An aspartate sat among the leucines of one helix on the target, a type II toxin-antitoxin system RelE/ParE family toxin from Alteromonadaceae. That helix and a second one made up most of the site facing the binder, a 116-residue nanobody. All structures and outcomes here were computed predictions, and none came from an assay.

Target sequence: MSKYKIIFALEAKQDLIEIQNYIYEDSQSLAIADNFVLDLFQTLTGSLPSFPFKHPVYKRNIRKFVFPEHTHYCAYFKVDEVQSQIIVLAITNTSQYTRYRDL

Starting nanobody: EVQLVESGGGLVQAGGSLGLSCSASGLTGRIPLAGWYRQAPGKQREFVARIYDEDMTIYADTVKGRFTISRDNAKNTVYLQMNSLKPEDTAVYYCSSLTWRGRFYWGQGTLVTVSS

Predicted starting complex, target first:
């Protein structure tokens, strides 16, 4: 089961930029902001490939991952079993109004 | 002790290309996140490009399609290939590295001037 390759959709990559900008504006530190987004990235790449189906379905074929160390953030992803890929669709703050409510 | 040294800056005409490199010394092991930022006169430092583990790359909208970030882990070197340069790309370019222990490093910067 640890055979899935993680791919980030363009929108998810943009989400990481926006999150980094937000943390930077709040902390005024690029070190804090870059550490935060690196931690999100490493958490996803370390958690999803092994057991992607343990994470609950959000809608249709889209699953939701809540970051254990940052529970106010989540990621939405789908699994392409034919190509053995995990596609990260979005990374967002769980309490914010976002485009992901219409997934 | 870790030092980042940028090189490759210079004067180039609009439409031209320039390759920057950032050599890291004093690091052991792979760098999980590296990037490039730039600062134009009178402006705040802004994000240009970032490269993560597994070579996932992210670009600012203003450079997407024109710039390419890459790295050579054997040399502890990060590159920024800049094509189709515009006068608004004129800035001091800084590389950055974030180590496994969360230590963040900046280079001293290299000046890129794009003439019209």
């Amino acid at each position: 089961m640890s055979k899935y390759k993680i791919i980030f959709a363009l929108e998810a990559k943009q989400d990481l930029i926006e999150i980094q900008n937000y943390i930077y504006e709040d902390s005024q530190s690029l070190a804090i902001a870059d550490n935060f987004v690196l931690d999100l990235f490493q958490t996803l790449t370390g958690s999803l490939p092994s057991f992607p189906f343990k994470h609950p379905v959000y809608k249709r074929n889209i699953r939701k991952f809540v970051f254990p160390e940052h529970t106010h953030y989540c990621a939405y992803f789908k699994v392409d079993e034919v190509q053995s890929q995990i596609i990260v669709l979005a990374i967002t703050n769980t309490s914010q109004y976002t485009r992901y409510r219409d997934l | 002790e870790v030092q980042l040294v940028e090189s490759g800056g210079g004067l180039v005409q609009a439409g031209g290309s320039l390759g920057l490199s950032c050599s890291a010394s004093g690091l052991t092991g792979r760098i999980p996140l590296a990037g490039w930022y730039r600062q134009a006169p009178g402006k705040q430092r802004e994000f240009v490009a970032r490269i993560y583990d597994e070579d996932m790359t992210i670009y600012a909208d203003t450079v997407k399609g024109r710039f390419t970030i890459s790295r050579d882990n054997a040399k502890n070197t990060v590159y920024l290939q800049m094509n189709s340069l515009k006068p608004e790309d004129t800035a001091v370019y800084y590389c950055s590295s974030l180590t496994w222990r969360g230590r963040f490093y900046w280079g001293q910067g290299t000046l890129v001037t794009v003439s019209s």

Residues are numbered sequentially along each chain, without an antibody numbering scheme. In the starting model the aspartate, the target's Asp34, formed a salt bridge with the binder's Arg50 and a hydrogen bond with its framework Tyr37. CDR3 lay along the target helix from Leu30 to Leu38, CDR1 touched Leu38, and CDR2 reached across to Phe8, Lys13, Leu16, Ile17 and Phe41. Each trial made one substitution in the reference, meaning the best design up to that point.

The first trial put asparagine in place of Met56 in CDR2, and the variant was predicted to perform worse against the target than the reference. The methionine had rested against the target's Phe8, Lys13 and Phe41, a good setting for a long, flexible, nonpolar side chain. Asparagine gave no reliable model of the complex. It was probably too short and polar to cover those two aromatic rings.

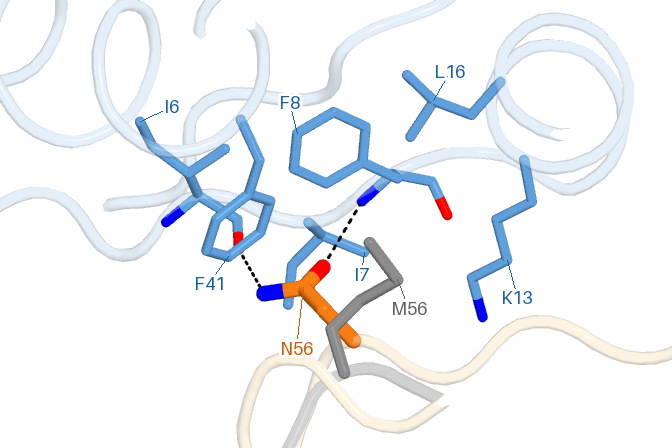
Asparagine in place of Met56 near the target's Phe8, Lys13 and Phe41, with the old side chain gray, the new one orange and target residues blue. Each close-up shows one of several predicted models, with close polar atoms joined by dashes; the text goes by what most predictions agree on, which may be fewer bonds.

With serine in place of Arg50, also in CDR2, the binder was expected to bind less strongly. Arginine had lain against the target's Gln20 and paired its charge with Asp34, and serine had neither the reach nor the charge to do the same. The variant could not be placed with confidence, so any cost of losing the salt bridge in this background remained an inference. The starting design stayed the reference.

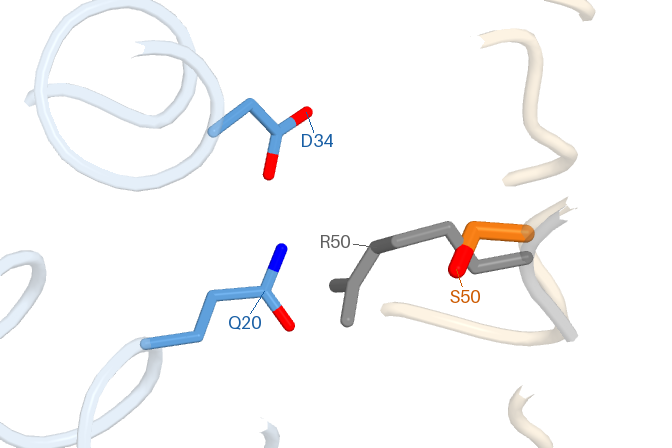
Serine in place of Arg50, with the target's Gln20 and Asp34.

Following the substitution of tyrosine in place of Phe104 in CDR3, the modelled binding was stronger. The ring kept the phenylalanine's contacts with the target's Leu30, Ala31 and Asp34, and a hydrogen bond to Asp34 appeared. A phenolic hydroxyl is a good donor to a carboxylate, so the gain plausibly came from adding a polar partner without giving up any packing. Tyr104 was carried forward.

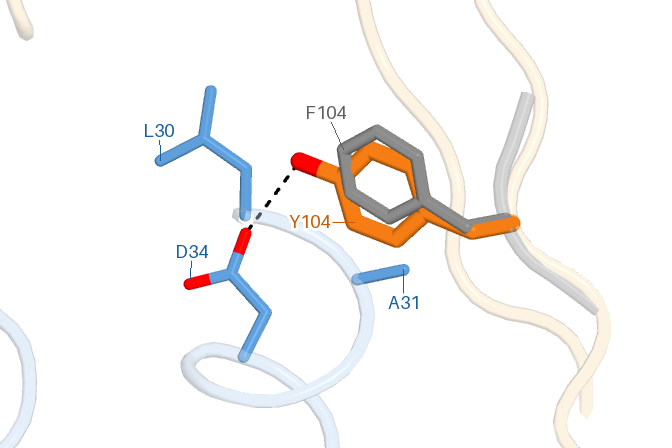
Tyrosine in place of Phe104, beside the target's Leu30, Ala31 and Asp34.

The variant with proline in place of Leu98, another CDR3 residue, performed far worse than the new reference in the prediction. Leucine had fitted against the target's Asp34, Asn35 and Leu38, whereas proline yielded no dependable complex. Proline has less reach, lacks a backbone NH and restricts the main chain, so it may have both removed packing and distorted the base of the loop.

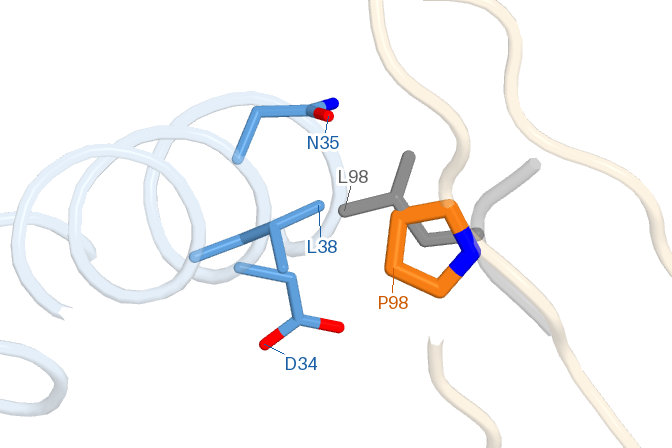
Proline in place of Leu98, facing the target's Asp34, Asn35 and Leu38.

Given isoleucine in place of Leu98, the binder was predicted to bind about as strongly as the reference. Isoleucine met the same target residues, Asp34, Asn35 and Leu38. Aliphatic bulk seemed to matter more here than where the side chain branched. With nothing gained, leucine stayed.

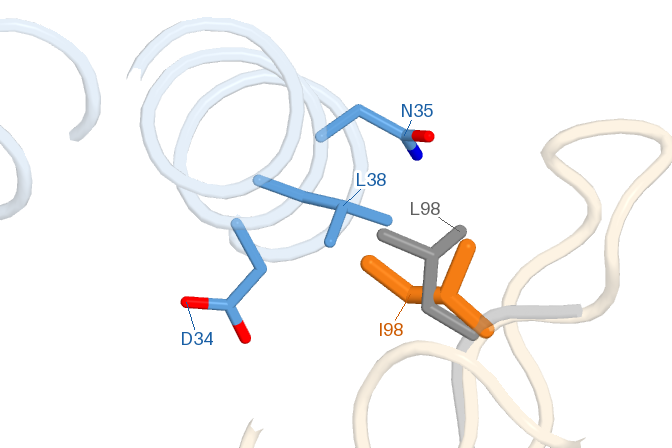
Isoleucine in place of Leu98, with the target's Asp34, Asn35 and Leu38.

Serine in place of Arg50 was then tried on the design carrying Tyr104, and the computed binding became far stronger. The salt bridge to the target's Asp34 and the contact with Gln20 were lost, and serine made no consistent contact of its own. The binder's Tyr37, however, gained a hydrogen bond to Gln20.

The only difference from the earlier serine variant was tyrosine at position 104, so the effect of this substitution depended on its background. One reading is that once Tyr104 gave Asp34 another partner, the arginine became dispensable, and removing its bulk let the surfaces settle together. The contacts alone did not account for so large a gain. The design with Ser50 and Tyr104 became the reference.

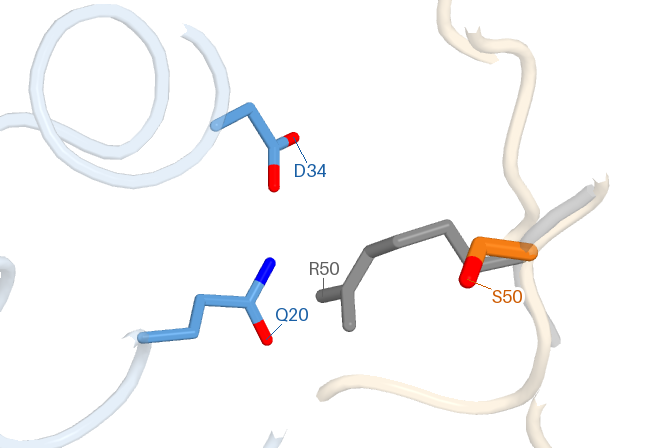
Serine in place of Arg50, shown with Gln20 and Asp34 of the target.

With leucine in place of Tyr52 in CDR2, the predicted performance fell far below that of the reference. Leucine still touched the target's Leu38 and Phe41, as tyrosine had, and the binder's Asp53 gained a contact with Phe41. Farther along the loop, though, Thr57 lost its backbone hydrogen bond to the target's Lys13, and Ile58 lost its contact with that lysine. The smaller residue apparently let CDR2 shift, keeping its local packing at the expense of the loop's other end.

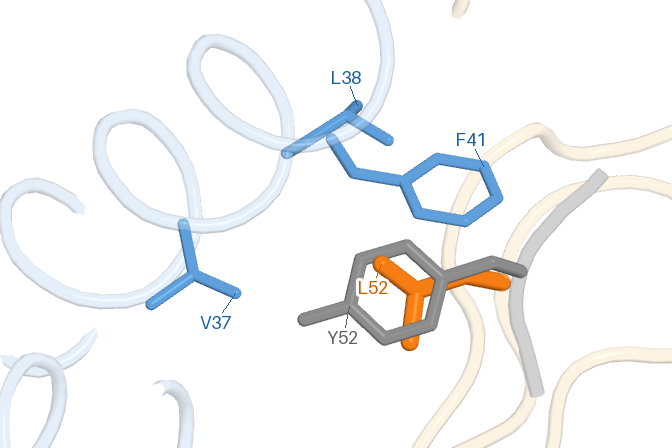
Leucine in place of Tyr52, beside the target's Val37, Leu38 and Phe41.

Edited to carry aspartate in place of Tyr104, the binder was expected to bind far less strongly. No convincing complex formed. The substitution removed the ring that had covered the target's Leu30 and Ala31, and it swapped a hydrogen-bond donor for a negative charge near Asp34, where repulsion was likely.

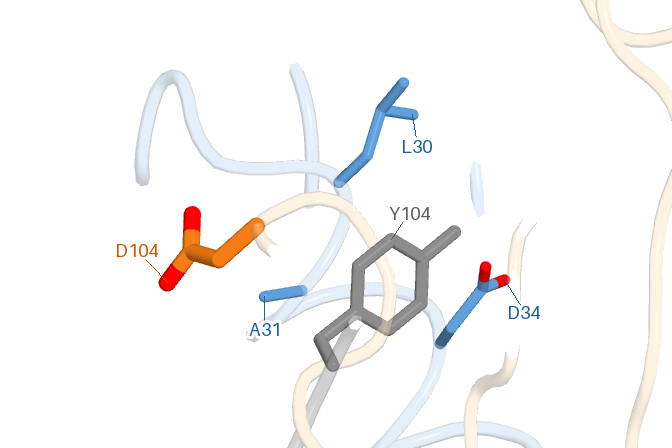
Aspartate in place of Tyr104, laid onto the earlier design's pose near the target's Leu30, Ala31 and Asp34.

Following phenylalanine in place of Tyr52, predicted binding was far weaker. Tyrosine had lain against the target's Leu38 and Phe41, yet the same ring without its hydroxyl gave no trustworthy binding mode. No hydrogen bond from Tyr52 to the target had been seen, so the contacts did not explain the loss. The hydroxyl may have helped to hold the loop in shape.

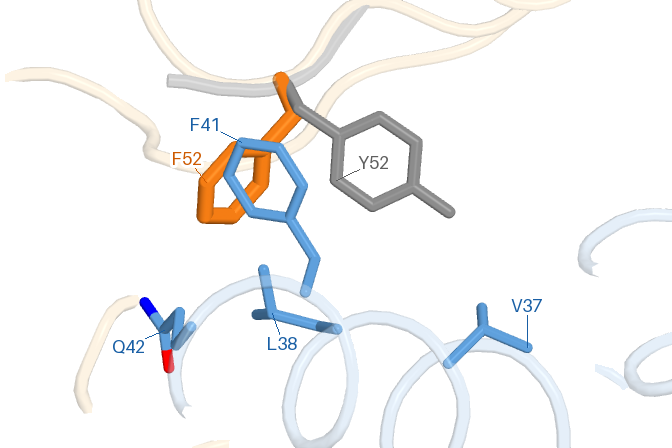
Phenylalanine in place of Tyr52, laid onto the earlier design's pose beside the target's Val37, Leu38, Phe41 and Gln42.

Isoleucine in place of Leu98, now in the Ser50 background, was modelled as performing on par with the reference. It again preserved the contacts with the target's Asp34, Asn35 and Leu38. The two isomers thus looked interchangeable with either arginine or serine at position 50, and Leu98 was retained.

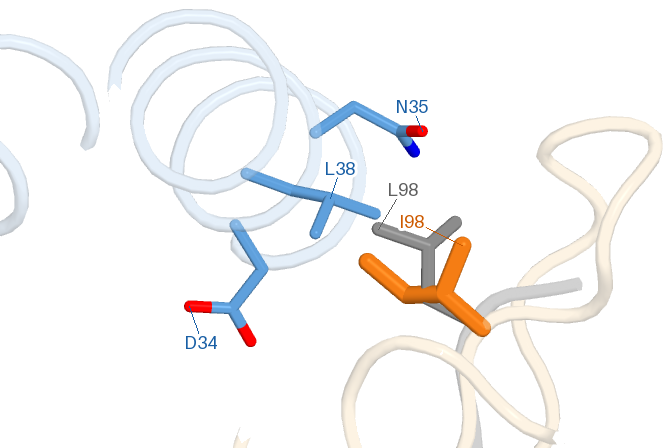
Isoleucine in place of Leu98, against the target's Asp34, Asn35 and Leu38.

With tryptophan in place of Tyr104, the binder was predicted to bind far less strongly, and its position on the target was left uncertain. Tryptophan is aromatic and can donate a hydrogen bond, but it is wider and its NH points in a different direction. It probably could not sit against the target's Leu30 and Ala31 while reaching Asp34 as tyrosine had.

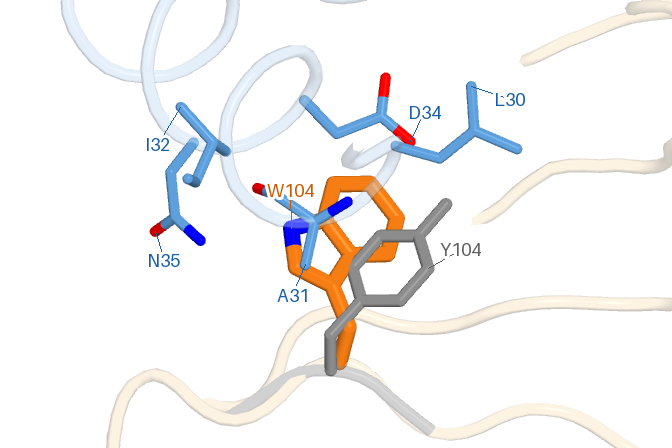
Tryptophan in place of Tyr104, laid onto the earlier design's pose among the target's Leu30, Ala31, Asp34 and Asn35.

After glutamate was put in place of Tyr104, the computed binding was far weaker. As with aspartate, no credible complex emerged. The extra methylene offered little substitute for a ring against the target's Leu30 and Ala31, and the carboxylate would presumably still have been unwelcome beside Asp34.

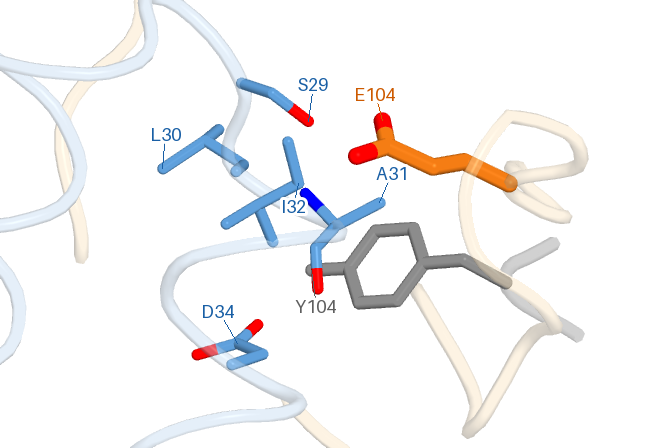
Glutamate in place of Tyr104, laid onto the earlier design's pose near the target's Leu30, Ala31 and Asp34.

The variant with leucine in place of Tyr104 was predicted to perform far worse than the reference, and it too lacked a well-defined binding mode. Leucine brought no charge, so repulsion could not explain every loss at this position. It lacked both the flat ring and the hydroxyl. Taken together, the variants suggested that this part of the target helix suited a six-membered aromatic ring, preferably one able to hydrogen-bond to Asp34.

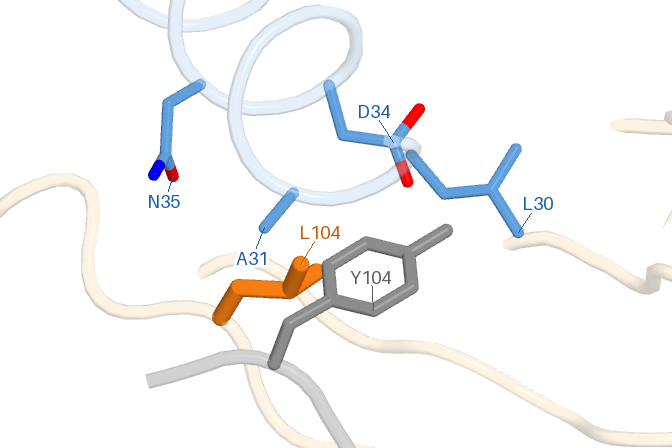
Leucine in place of Tyr104, with the target's Leu30, Ala31, Asp34 and Asn35.

Carrying serine in place of Tyr52, the binder was expected to bind far less strongly. Serine kept a hydroxyl but gave up the ring that had met the target's Leu38 and Phe41, and the complex could not be modelled reliably. Since leucine and phenylalanine had also fared badly, the position seemed to need the whole tyrosine, with its hydroxyl held at the far end of the ring.

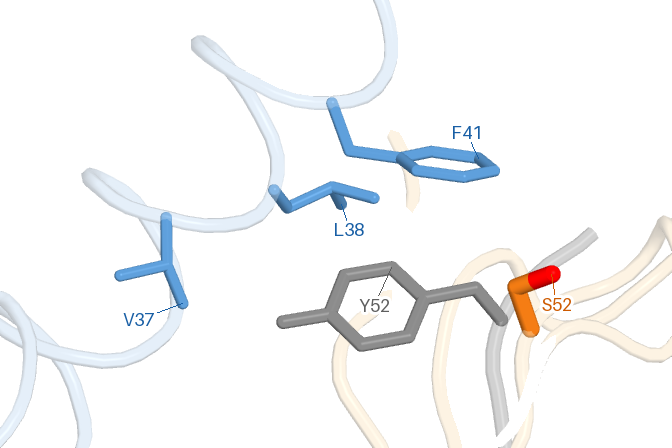
Serine in place of Tyr52, laid onto the earlier design's pose facing the target's Val37, Leu38 and Phe41.

Following alanine in place of Pro32 in CDR1, the modelled binding was about as strong as before. Alanine touched the target's Leu38 just as proline had. A small nonpolar side chain appeared sufficient, with no evident need for proline's rigidity. The reference kept Pro32.

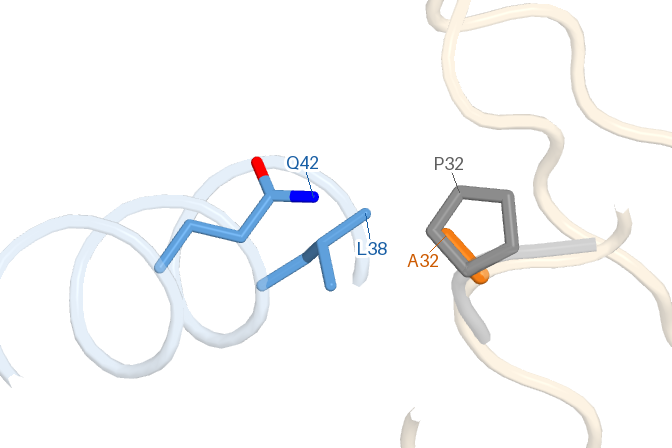
Alanine in place of Pro32, near the target's Leu38 and Gln42.

Proline in place of Leu98, this time alongside Ser50, gave a variant predicted to perform far worse than the reference. Once more there was no dependable complex in which to find leucine's contacts with the target's Asp34, Asn35 and Leu38. The change of background had not helped, consistent with a problem of shape or backbone geometry local to position 98.

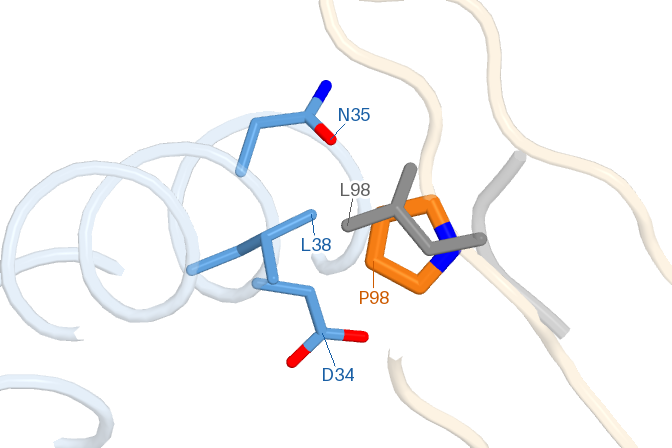
Proline in place of Leu98, shown with Asp34, Asn35 and Leu38 of the target.

With leucine in place of Ile58 in CDR2, the binder was predicted to bind more strongly. Both isomers lay against the target's Lys13, Leu16 and Ile17. Elsewhere, the framework's Arg45 gained a contact with the target's Leu30, while the binder's Tyr37 lost its hydrogen bond to Gln20. Moving the branch one carbon outward may have improved the fit and slightly reseated the binder, though the contacts did not settle the cause. Leu58 was carried forward.

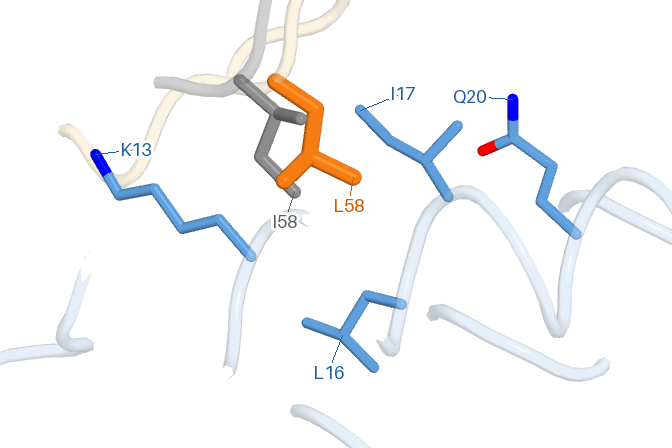
Leucine in place of Ile58, beside the target's Lys13, Leu16, Ile17 and Gln20.

That design was the best of the run. It differed from the start by Ser50, Leu58 and Tyr104, had a confidently modelled interface, and was predicted to bind far better than the starting nanobody.

Final sequence: EVQLVESGGGLVQAGGSLGLSCSASGLTGRIPLAGWYRQAPGKQREFVASIYDEDMTLYADTVKGRFTISRDNAKNTVYLQMNSLKPEDTAVYYCSSLTWRGRYYWGQGTLVTVSS

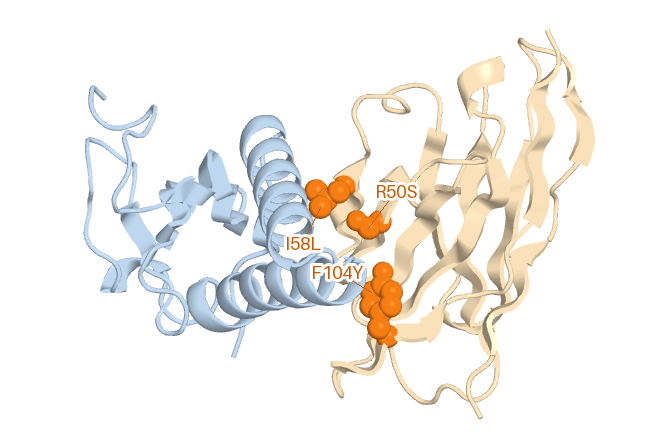
The whole final complex, with the target pale blue, the binder pale orange and the side chains that differ from the start as orange spheres.

Overall, the predictions favored a binder that covered the target's nonpolar helical surface and gave Asp34 neutral hydrogen-bond donors, here Tyr37 and Tyr104. At binder position 104, tyrosine outdid phenylalanine, while acidic residues, leucine and tryptophan were strongly disfavored. Position 50 did better with a small serine than with the salt-bridging arginine, but only once Tyr104 was present.

In CDR2, the predictions favored tyrosine at 52 against the target's Val37, Leu38 and Phe41, with even phenylalanine a poor replacement. They preferred methionine to asparagine at 56 against Phe8 and Phe41, and leucine to isoleucine at 58 against Lys13, Leu16 and Ile17, with Thr57 keeping its backbone hydrogen bond to Lys13. Around the target's Leu38 there was more latitude: binder position 32 accepted proline or alanine, and position 98 accepted leucine or isoleucine, but proline there was one to avoid.